Client: The target is translation initiation factor 1A from Saccharolobus islandicus: MPKKDRAQEAPSRDVPKPEEGQTICVVKKMLGGDHLVVLCMDGKERLARIPGKIRKKMWMREGDVVLVGIWDFQPNRCDILYKYGNDEIKRLVNENIISREVIDQLRG

The starting antibody Fv, with heavy (HC) and light (LC) chains each numbered sequentially, is: VH: QVQLVQSGAEVKKPGASVKVSCKASGYTFTDFQLNWMRQAPGQGLEWMGWIVPEARYATYADKFQGRVTFTLDTSISTAYMELSRLRSDDTAVYYCARIGEIEGGDTSALGIWGQGTLVTVSS VL: DVVMTQSPLSLPVTLGQPASISCRSSQSVVSSKGNNFLHWYLQKPGQSPQLLIYLASKRASGVPDRFSGSGSGTDFTLKISRVEAEDVGVYYCMQSLDNPYTFGQGTKLEIK

Structure prediction before any mutation:
Amino acid sequence: MPKKDRAQEAPSRDVPKPEEGQTICVVKKMLGGDHLVVLCMDGKERLARIPGKIRKKMWMREGDVVLVGIWDFQPNRCDILYKYGNDEIKRLVNENIISREVIDQLRG
Amino acid sequence: QVQLVQSGAEVKKPGASVKVSCKASGYTFTDFQLNWMRQAPGQGLEWMGWIVPEARYATYADKFQGRVTFTLDTSISTAYMELSRLRSDDTAVYYCARIGEIEGGDTSALGIWGQGTLVTVSS
Amino acid sequence: DVVMTQSPLSLPVTLGQPASISCRSSQSVVSSKGNNFLHWYLQKPGQSPQLLIYLASKRASGVPDRFSGSGSGTDFTLKISRVEAEDVGVYYCMQSLDNPYTFGQGTKLEIK
């Protein structure tokens, strides 16, 4: 009997995608401590914070592609929610969540 | 009582620089974004940029990029705005303002304002 | 830049009568979560601006309930139900959704 629940329709990868109040950005500058500057796919630069809930081994560098949560009452601020690896970036591009061209523009 | 107290009026010649101070009291200085605005005589308000003290990061309006610098001395809860290469059209009252507190966090509305600092640029 | 346009620019009002000030933005100032980043300030003669209304409709602490804000998206209104002598000054709207933060030109409210 085919395993409909897994074999046929299983998602190939569970890559986080932007929900309401979230967006994808590129890391532009490390500020030290828990802060960095991101440039987001909406063209806006934001001051990002790495929340204490994030794994303390999350290693950031310029050019990294990240998922952020925009602050409710300070839209120039955001929290880092996730860092995408190269395979995950390819997945996002293939699914038309963000284009390679946009990533290249944000990276400069 | 939350308060922002700015330095006194200044008279400058074209080409000089001015540095306006903004001393905060009654709250934890590093917890809140500060903004700088100016108002030419008889004119409206113009935003110059903001600084986030905890990150020591400033953003400037494009119009002022390259001429304005925001700095901090956190040991005395003081922010500074320095504007260089002054011109006569830089004559204005300069304000610092802190973002407001609201239920559920801070808002980007400008809740607390300094008293203003008149900077006059004349030859 | 988001252009903020106020109307009228001059507003003579009789004491005790209502006043209304319009502010329009060149693009939406609403976040994806539905917050309107539109704020109103009053600058009384010789004073610093003071916050009256934040997030389009919320009164700042100590602001009388005769002041109210409404609107969403690109069209906003400040209303004073009964103007008092202390309401004289210049009213500014400001958006803070996008950098640069931008102000309207100001509306000068005067008593006739």

Consultant: Every structure and binding effect here is a computational prediction, with no experimental measurement behind it.

Client: Is the variant with HC I102W and LC D98Y a stronger or weaker binder than the starting design?

Consultant: Far weaker, by prediction. HC I102 rests against target F73, and LC D98 forms a salt bridge with target K44. Tyrosine removes that charge pairing and tryptophan may crowd F73, but the variant has no reliable pose to show which matters. The starting design stays.

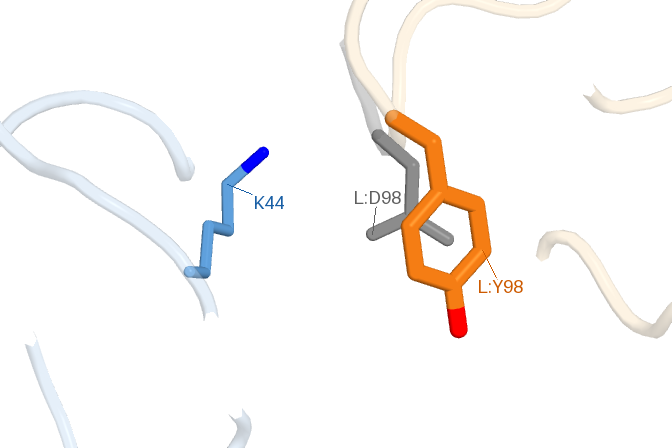
LC D98Y beside target K44, with the old side chain gray, the new one orange and the target blue. Here and below, any dashes link polar atoms that lie close in one sampled model; the discussion ignores those that don't recur across predictions.

Client: Does HC D106N with LC D98E hurt binding?

Consultant: No, it is predicted to help. The longer LC E98 keeps the salt bridge and also packs against target K44. HC N106, like the aspartate, only grazes target F73 and Q74, but neighboring HC T107 gains a hydrogen bond to the F73 backbone. HC V52 loses contact with target R77. Either mutation could be responsible, and both enter the running best.

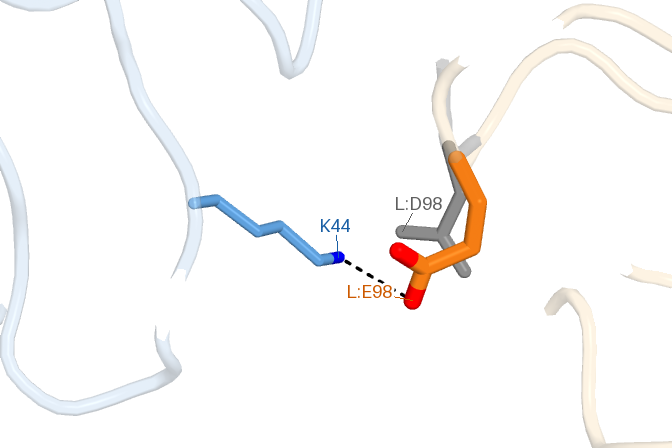
LC D98E beside target K44.

Client: Would HC N106T, HC S108T and LC N35Y tighten or loosen the grip?

Consultant: Loosen it slightly, in the model. HC T106 hydrogen-bonds to target Q74, and HC T108 leans on Q74 while keeping its backbone bond to target F73. LC Y35 lies against target D72 and F73 but gives up the asparagine's hydrogen bond to the D72 backbone. HC E54 also nears the like-charged target D34. These costs may offset the gains, and none of the mutations is kept.

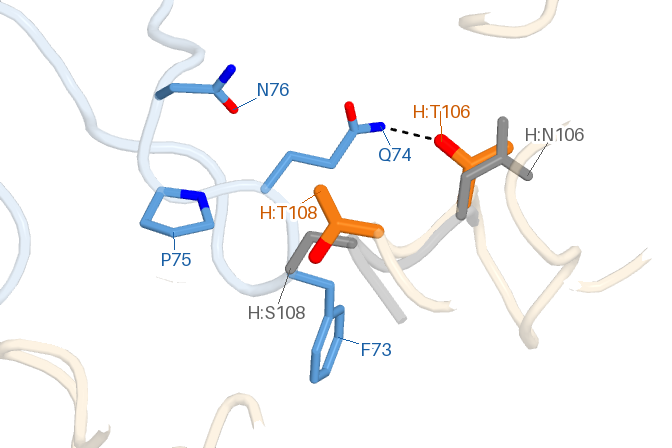
HC S108T and N106T with target F73, Q74, P75 and N76.

Client: Would HC I99L hurt the grip on the target?

Consultant: No, predicted binding holds steady. Leucine sits against target Q74, which isoleucine hardly reaches, but LC K33 loses its packing with target D72 and HC E54 approaches target D34. It looks like an even trade, and HC I99 stays.

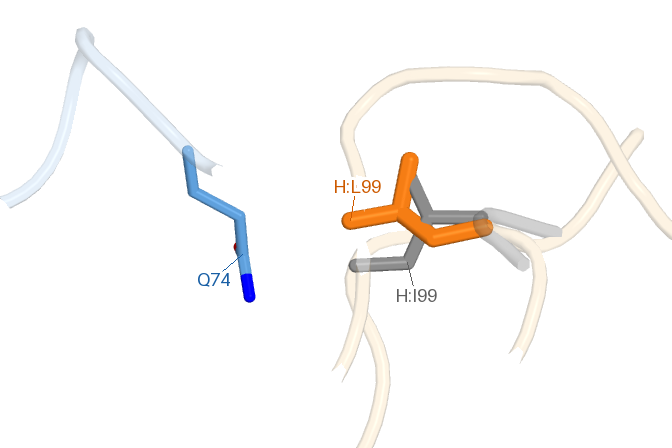
HC I99L beside target Q74.

Client: Is the variant with HC G100A, HC N106T and LC N35Y stronger or weaker than the running best?

Consultant: Neither, it is predicted to be about on par. HC position 100 makes no lasting target contact either way. HC T106 again gains a hydrogen bond to target Q74, while LC Y35 swaps its bond to the target D72 backbone for packing. The effects may cancel, and the running best is unchanged.

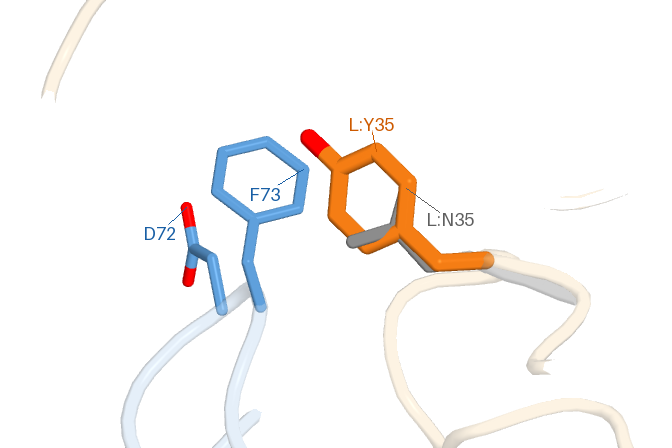
LC N35Y with target D72 and F73.

Client: Does the reversal HC N106D hurt binding?

Consultant: Yes, it hurts predicted binding badly. Both residues merely brush target F73 and Q74, yet HC T107 loses its bond to the F73 backbone and LC K33 its salt bridge with target D72. A negative charge may be unwelcome near this acid-bearing target loop. Since this step changes one residue, it shows that HC N106, which stays, matters despite its scant contact.

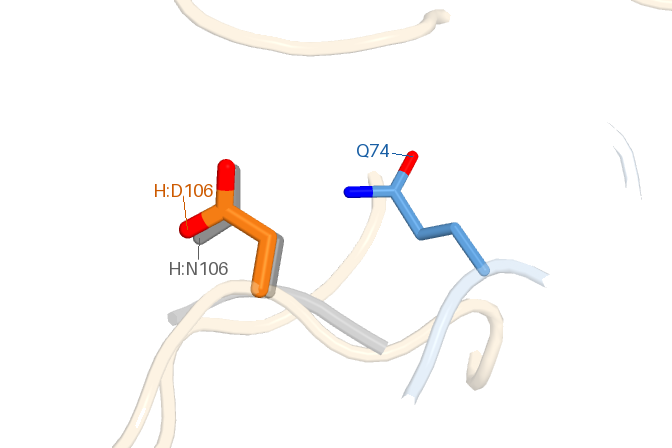
HC N106D beside target Q74.

Client: Would HC I99N, LC S32G and LC N35R tighten or loosen the grip?

Consultant: Neither, the predictions suggest. HC N99 adds a hydrogen bond to target Q74, and LC position 32 remains marginal near target E20. LC R35 trades a backbone hydrogen bond for a salt bridge with target D72, but LC K33 loses its own bridge there, so the pairing seems simply to change hands. Nothing is carried forward.

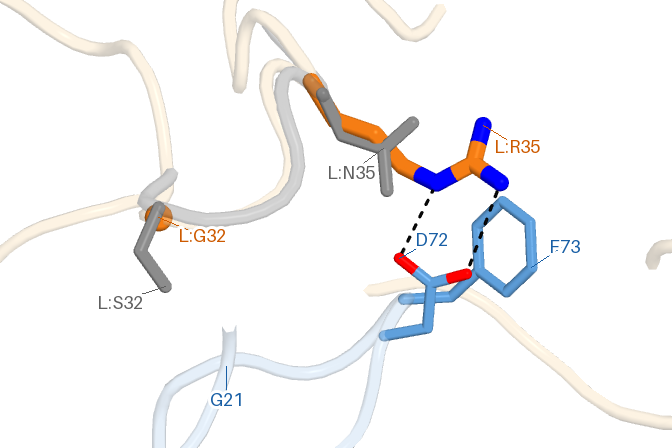
LC N35R and S32G with target G21, D72 and F73.

Client: Would HC Y57M, HC S108W and LC L55F hurt the grip?

Consultant: Yes, they are expected to weaken it greatly. HC Y57 covers target L31, V37 and L47 and hydrogen-bonds to target E45, using a hydroxyl that methionine lacks. HC S108 and LC L55 both meet target F73, where larger rings may not fit. With no trustworthy pose, these remain guesses. All three are dropped.

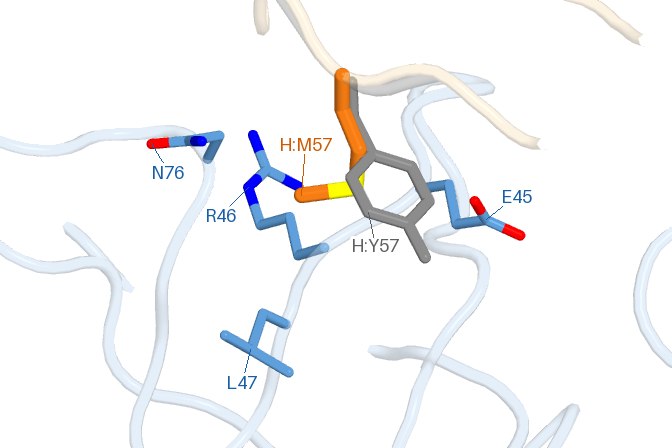
HC Y57M with target E45, R46, L47 and N76, the old binder laid onto the new pose.

Client: Is the HC E54L variant a stronger or weaker binder than the running best?

Consultant: Weaker, as modelled. Both side chains touch target H35. Elsewhere HC W50 loses target N76, while HC V52 regains target R77. An acid plausibly suits the surroundings of histidine and arginine better than a hydrocarbon does, and HC E54 stays.

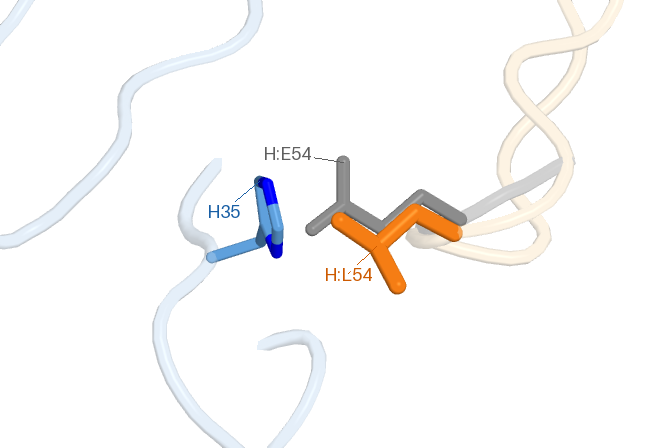
HC E54L beside target H35.

Client: Does combining HC I99P, HC N106Y and LC F37N hurt binding?

Consultant: Yes, computed binding suffers. HC Y106 gains hydrogen bonds to target Q74 and R77, but HC P99 makes no stable contact, and LC N37 scarcely reaches target F73 and P75, which the phenylalanine covers. HC T107 and S108 also lose their bonds to the F73 backbone. The losses around F73 probably dominate, and the set is discarded.

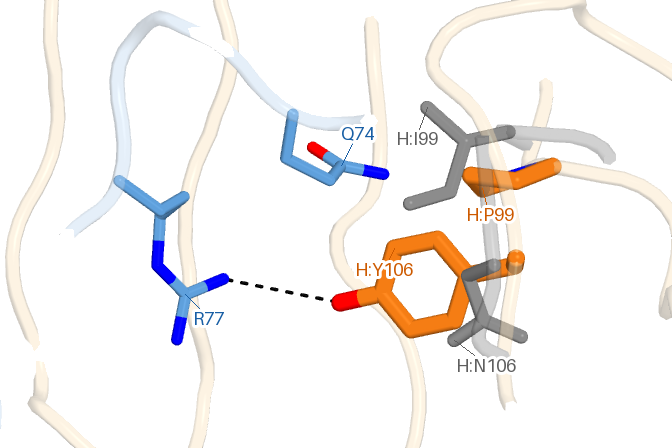
HC N106Y and I99P with target Q74 and R77.

Client: Would HC E54H, HC T107Y and LC L55K tighten or loosen the grip?

Consultant: Loosen it sharply, by prediction. In the running best, HC E54 touches target H35, HC T107 bonds to the target F73 backbone and LC L55 packs against F73. A lysine beside that ring could be costly, but the pose is too uncertain to assign blame. None is kept.

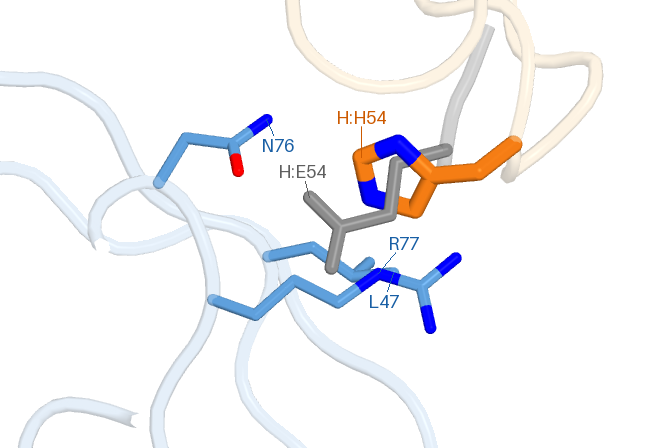
HC E54H with target L47, N76 and R77, the old binder laid onto the new pose.

Client: Would HC A55L, HC S108W and LC E98W hurt the grip?

Consultant: Yes, modelled binding is far weaker. The small HC A55 fits against target H35 and L47, HC S108 bonds to the target F73 backbone, and LC E98 pairs with target K44. Added bulk and lost charge are plausible causes, though no dependable pose emerges. The running best stands.

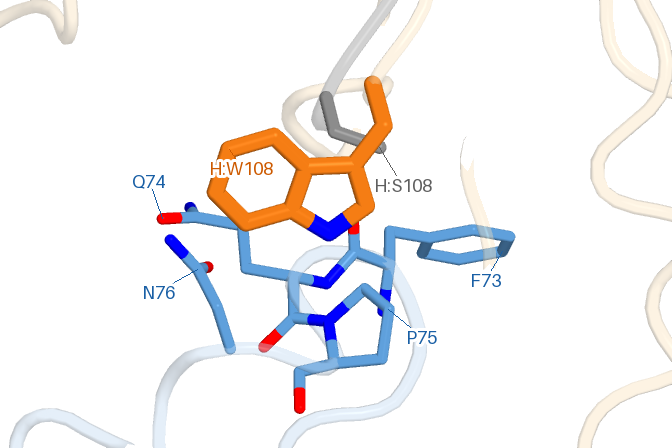
HC S108W with target F73, Q74, P75 and N76.

Client: Is the variant with HC G104Y and LC E98A stronger or weaker?

Consultant: Weaker, according to the prediction. LC A98 cannot form the salt bridge and hardly reaches target K44, while HC Y104 finds no steady partner. HC I102 and T107 lose their respective packing and hydrogen bond with target F73, though T107 gains packing there. Either mutation may contribute, and both are dropped.

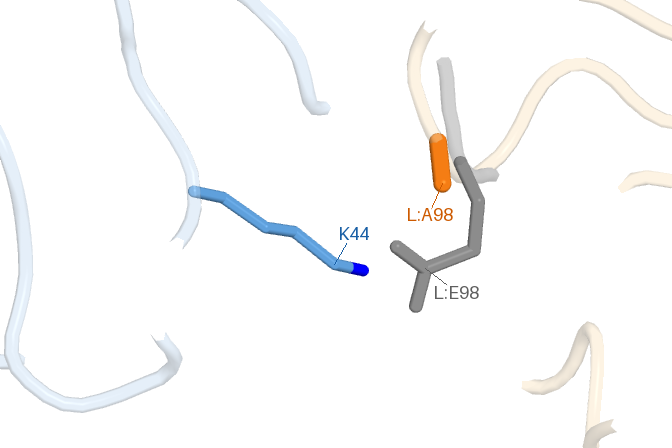
LC E98A beside target K44.

Client: Does HC W50A with HC N106F hurt binding?

Consultant: Yes, it is predicted to. Alanine removes the contact between the HC W50 ring and target N76. HC F106 still only skims target F73 and Q74, and HC T107 loses its bond to the F73 backbone. The new ring apparently offers nothing in return, and neither mutation stays.

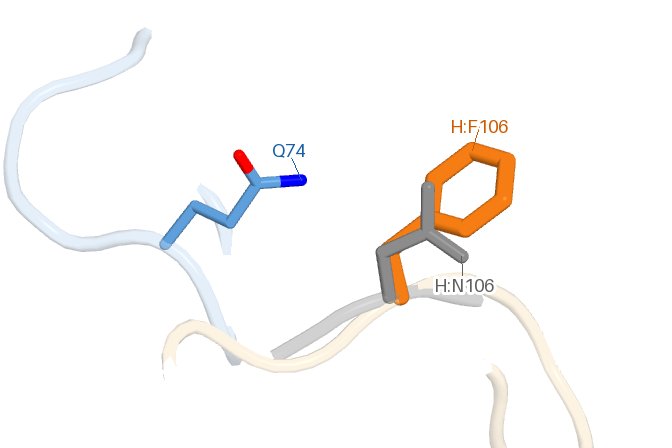
HC N106F beside target Q74.

Client: Would HC I99G, LC N35Y and LC E98D tighten or loosen the grip?

Consultant: Loosen it, in the model. HC G99 gives up a faint contact with target Q74, LC Y35 lacks the bond to the target D72 backbone, and the shorter LC D98 keeps its bridge to target K44 without the packing. HC T107 again loses its bond to target F73. Small losses may add up here, and the running best is retained.

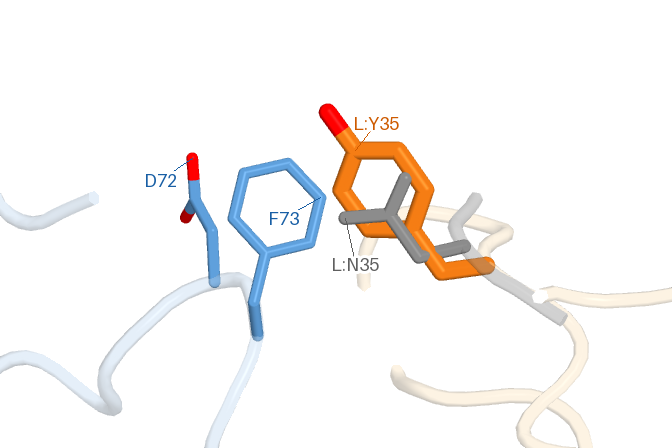
LC N35Y with target D72 and F73.

Client: Would LC L97Y hurt the grip on the target?

Consultant: No, it is expected to improve it. Tyrosine keeps leucine's contact with target P75 and also reaches target K44, although LC K33 loses its packing with target D72. A flat ring probably suits both the proline and the lysine's hydrocarbon stem. LC Y97 joins the running best.

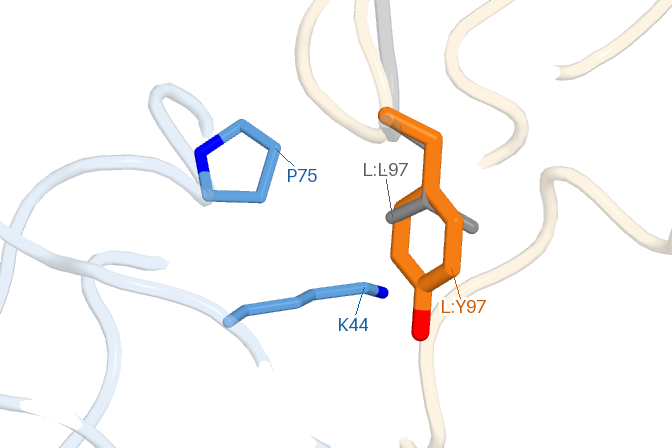
LC L97Y with target K44 and P75.

Client: Is the variant with HC Q33D, HC G100L and HC S108N stronger or weaker than the running best?

Consultant: Slightly stronger, by prediction. HC D33 exchanges a hydrogen bond to target N76 for one to target Q74 and a salt bridge with target R77. HC N108 gives up the backbone bond to target F73 but bonds to Q74 and N76, and HC T107 gains packing against F73. HC L100, like the glycine, has no steady target contact. Better polar pairing may explain the gain, though no mutation is isolated. All three are carried forward.

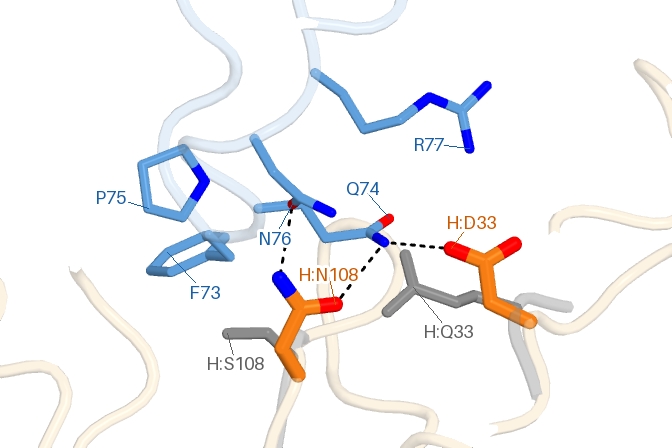
HC S108N and Q33D with target F73, Q74, P75, N76 and R77.

Client: Which design is best overall?

Consultant: The one carrying HC Q33D, G100L, D106N and S108N with LC L97Y and D98E, predicted to bind far better than the start and with a confidently modelled interface: VH: QVQLVQSGAEVKKPGASVKVSCKASGYTFTDFDLNWMRQAPGQGLEWMGWIVPEARYATYADKFQGRVTFTLDTSISTAYMELSRLRSDDTAVYYCARILEIEGGNTNALGIWGQGTLVTVSS VL: DVVMTQSPLSLPVTLGQPASISCRSSQSVVSSKGNNFLHWYLQKPGQSPQLLIYLASKRASGVPDRFSGSGSGTDFTLKISRVEAEDVGVYYCMQSYENPYTFGQGTKLEIK

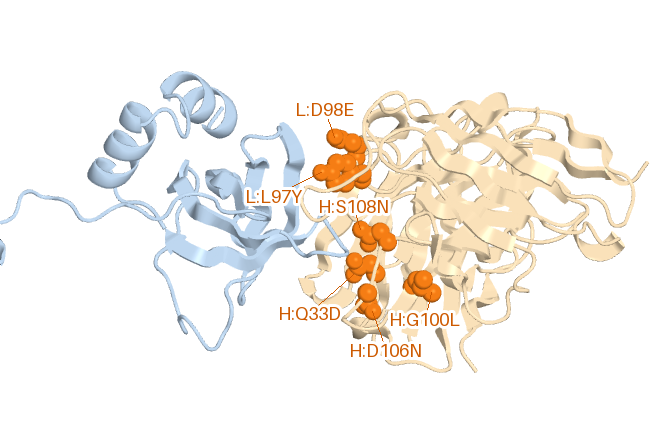
The whole final complex, with the target pale blue, the binder pale orange and side chains that differ from the start as orange spheres.

Client: What does this target want from a binder?

Consultant: The predictions favor a close hold on the target loop from D72 to N76. Its F73 and P75 take nonpolar or aromatic partners: HC I102 and LC F37, L55 and Y97, the last supported by a single mutation. Its polar groups take hydrogen bonds from HC D33, T107 and N108 and LC N35, while HC W50 rests on target N76. At HC 106, neutral asparagine is strongly favored over aspartate.

Around that loop, the favored design matches charges: LC K33 with target D72, LC E98 with target K44, and HC D33 and E54 with target R77. HC V52, A55 and Y57 cover the nonpolar strand patch of target L31, V37 and L47.

The predictions argue directly against aspartate at HC 106 and leucine at HC 54. Less certainly, because the mutations come in groups, they disfavor tryptophan at HC 102 or 108, losing the acid at LC 98, and removing the rings at HC 50, HC 57 or LC 37. Extra contact with target Q74 is not enough by itself, so they favor additions that also keep target F73 enclosed and the charges paired.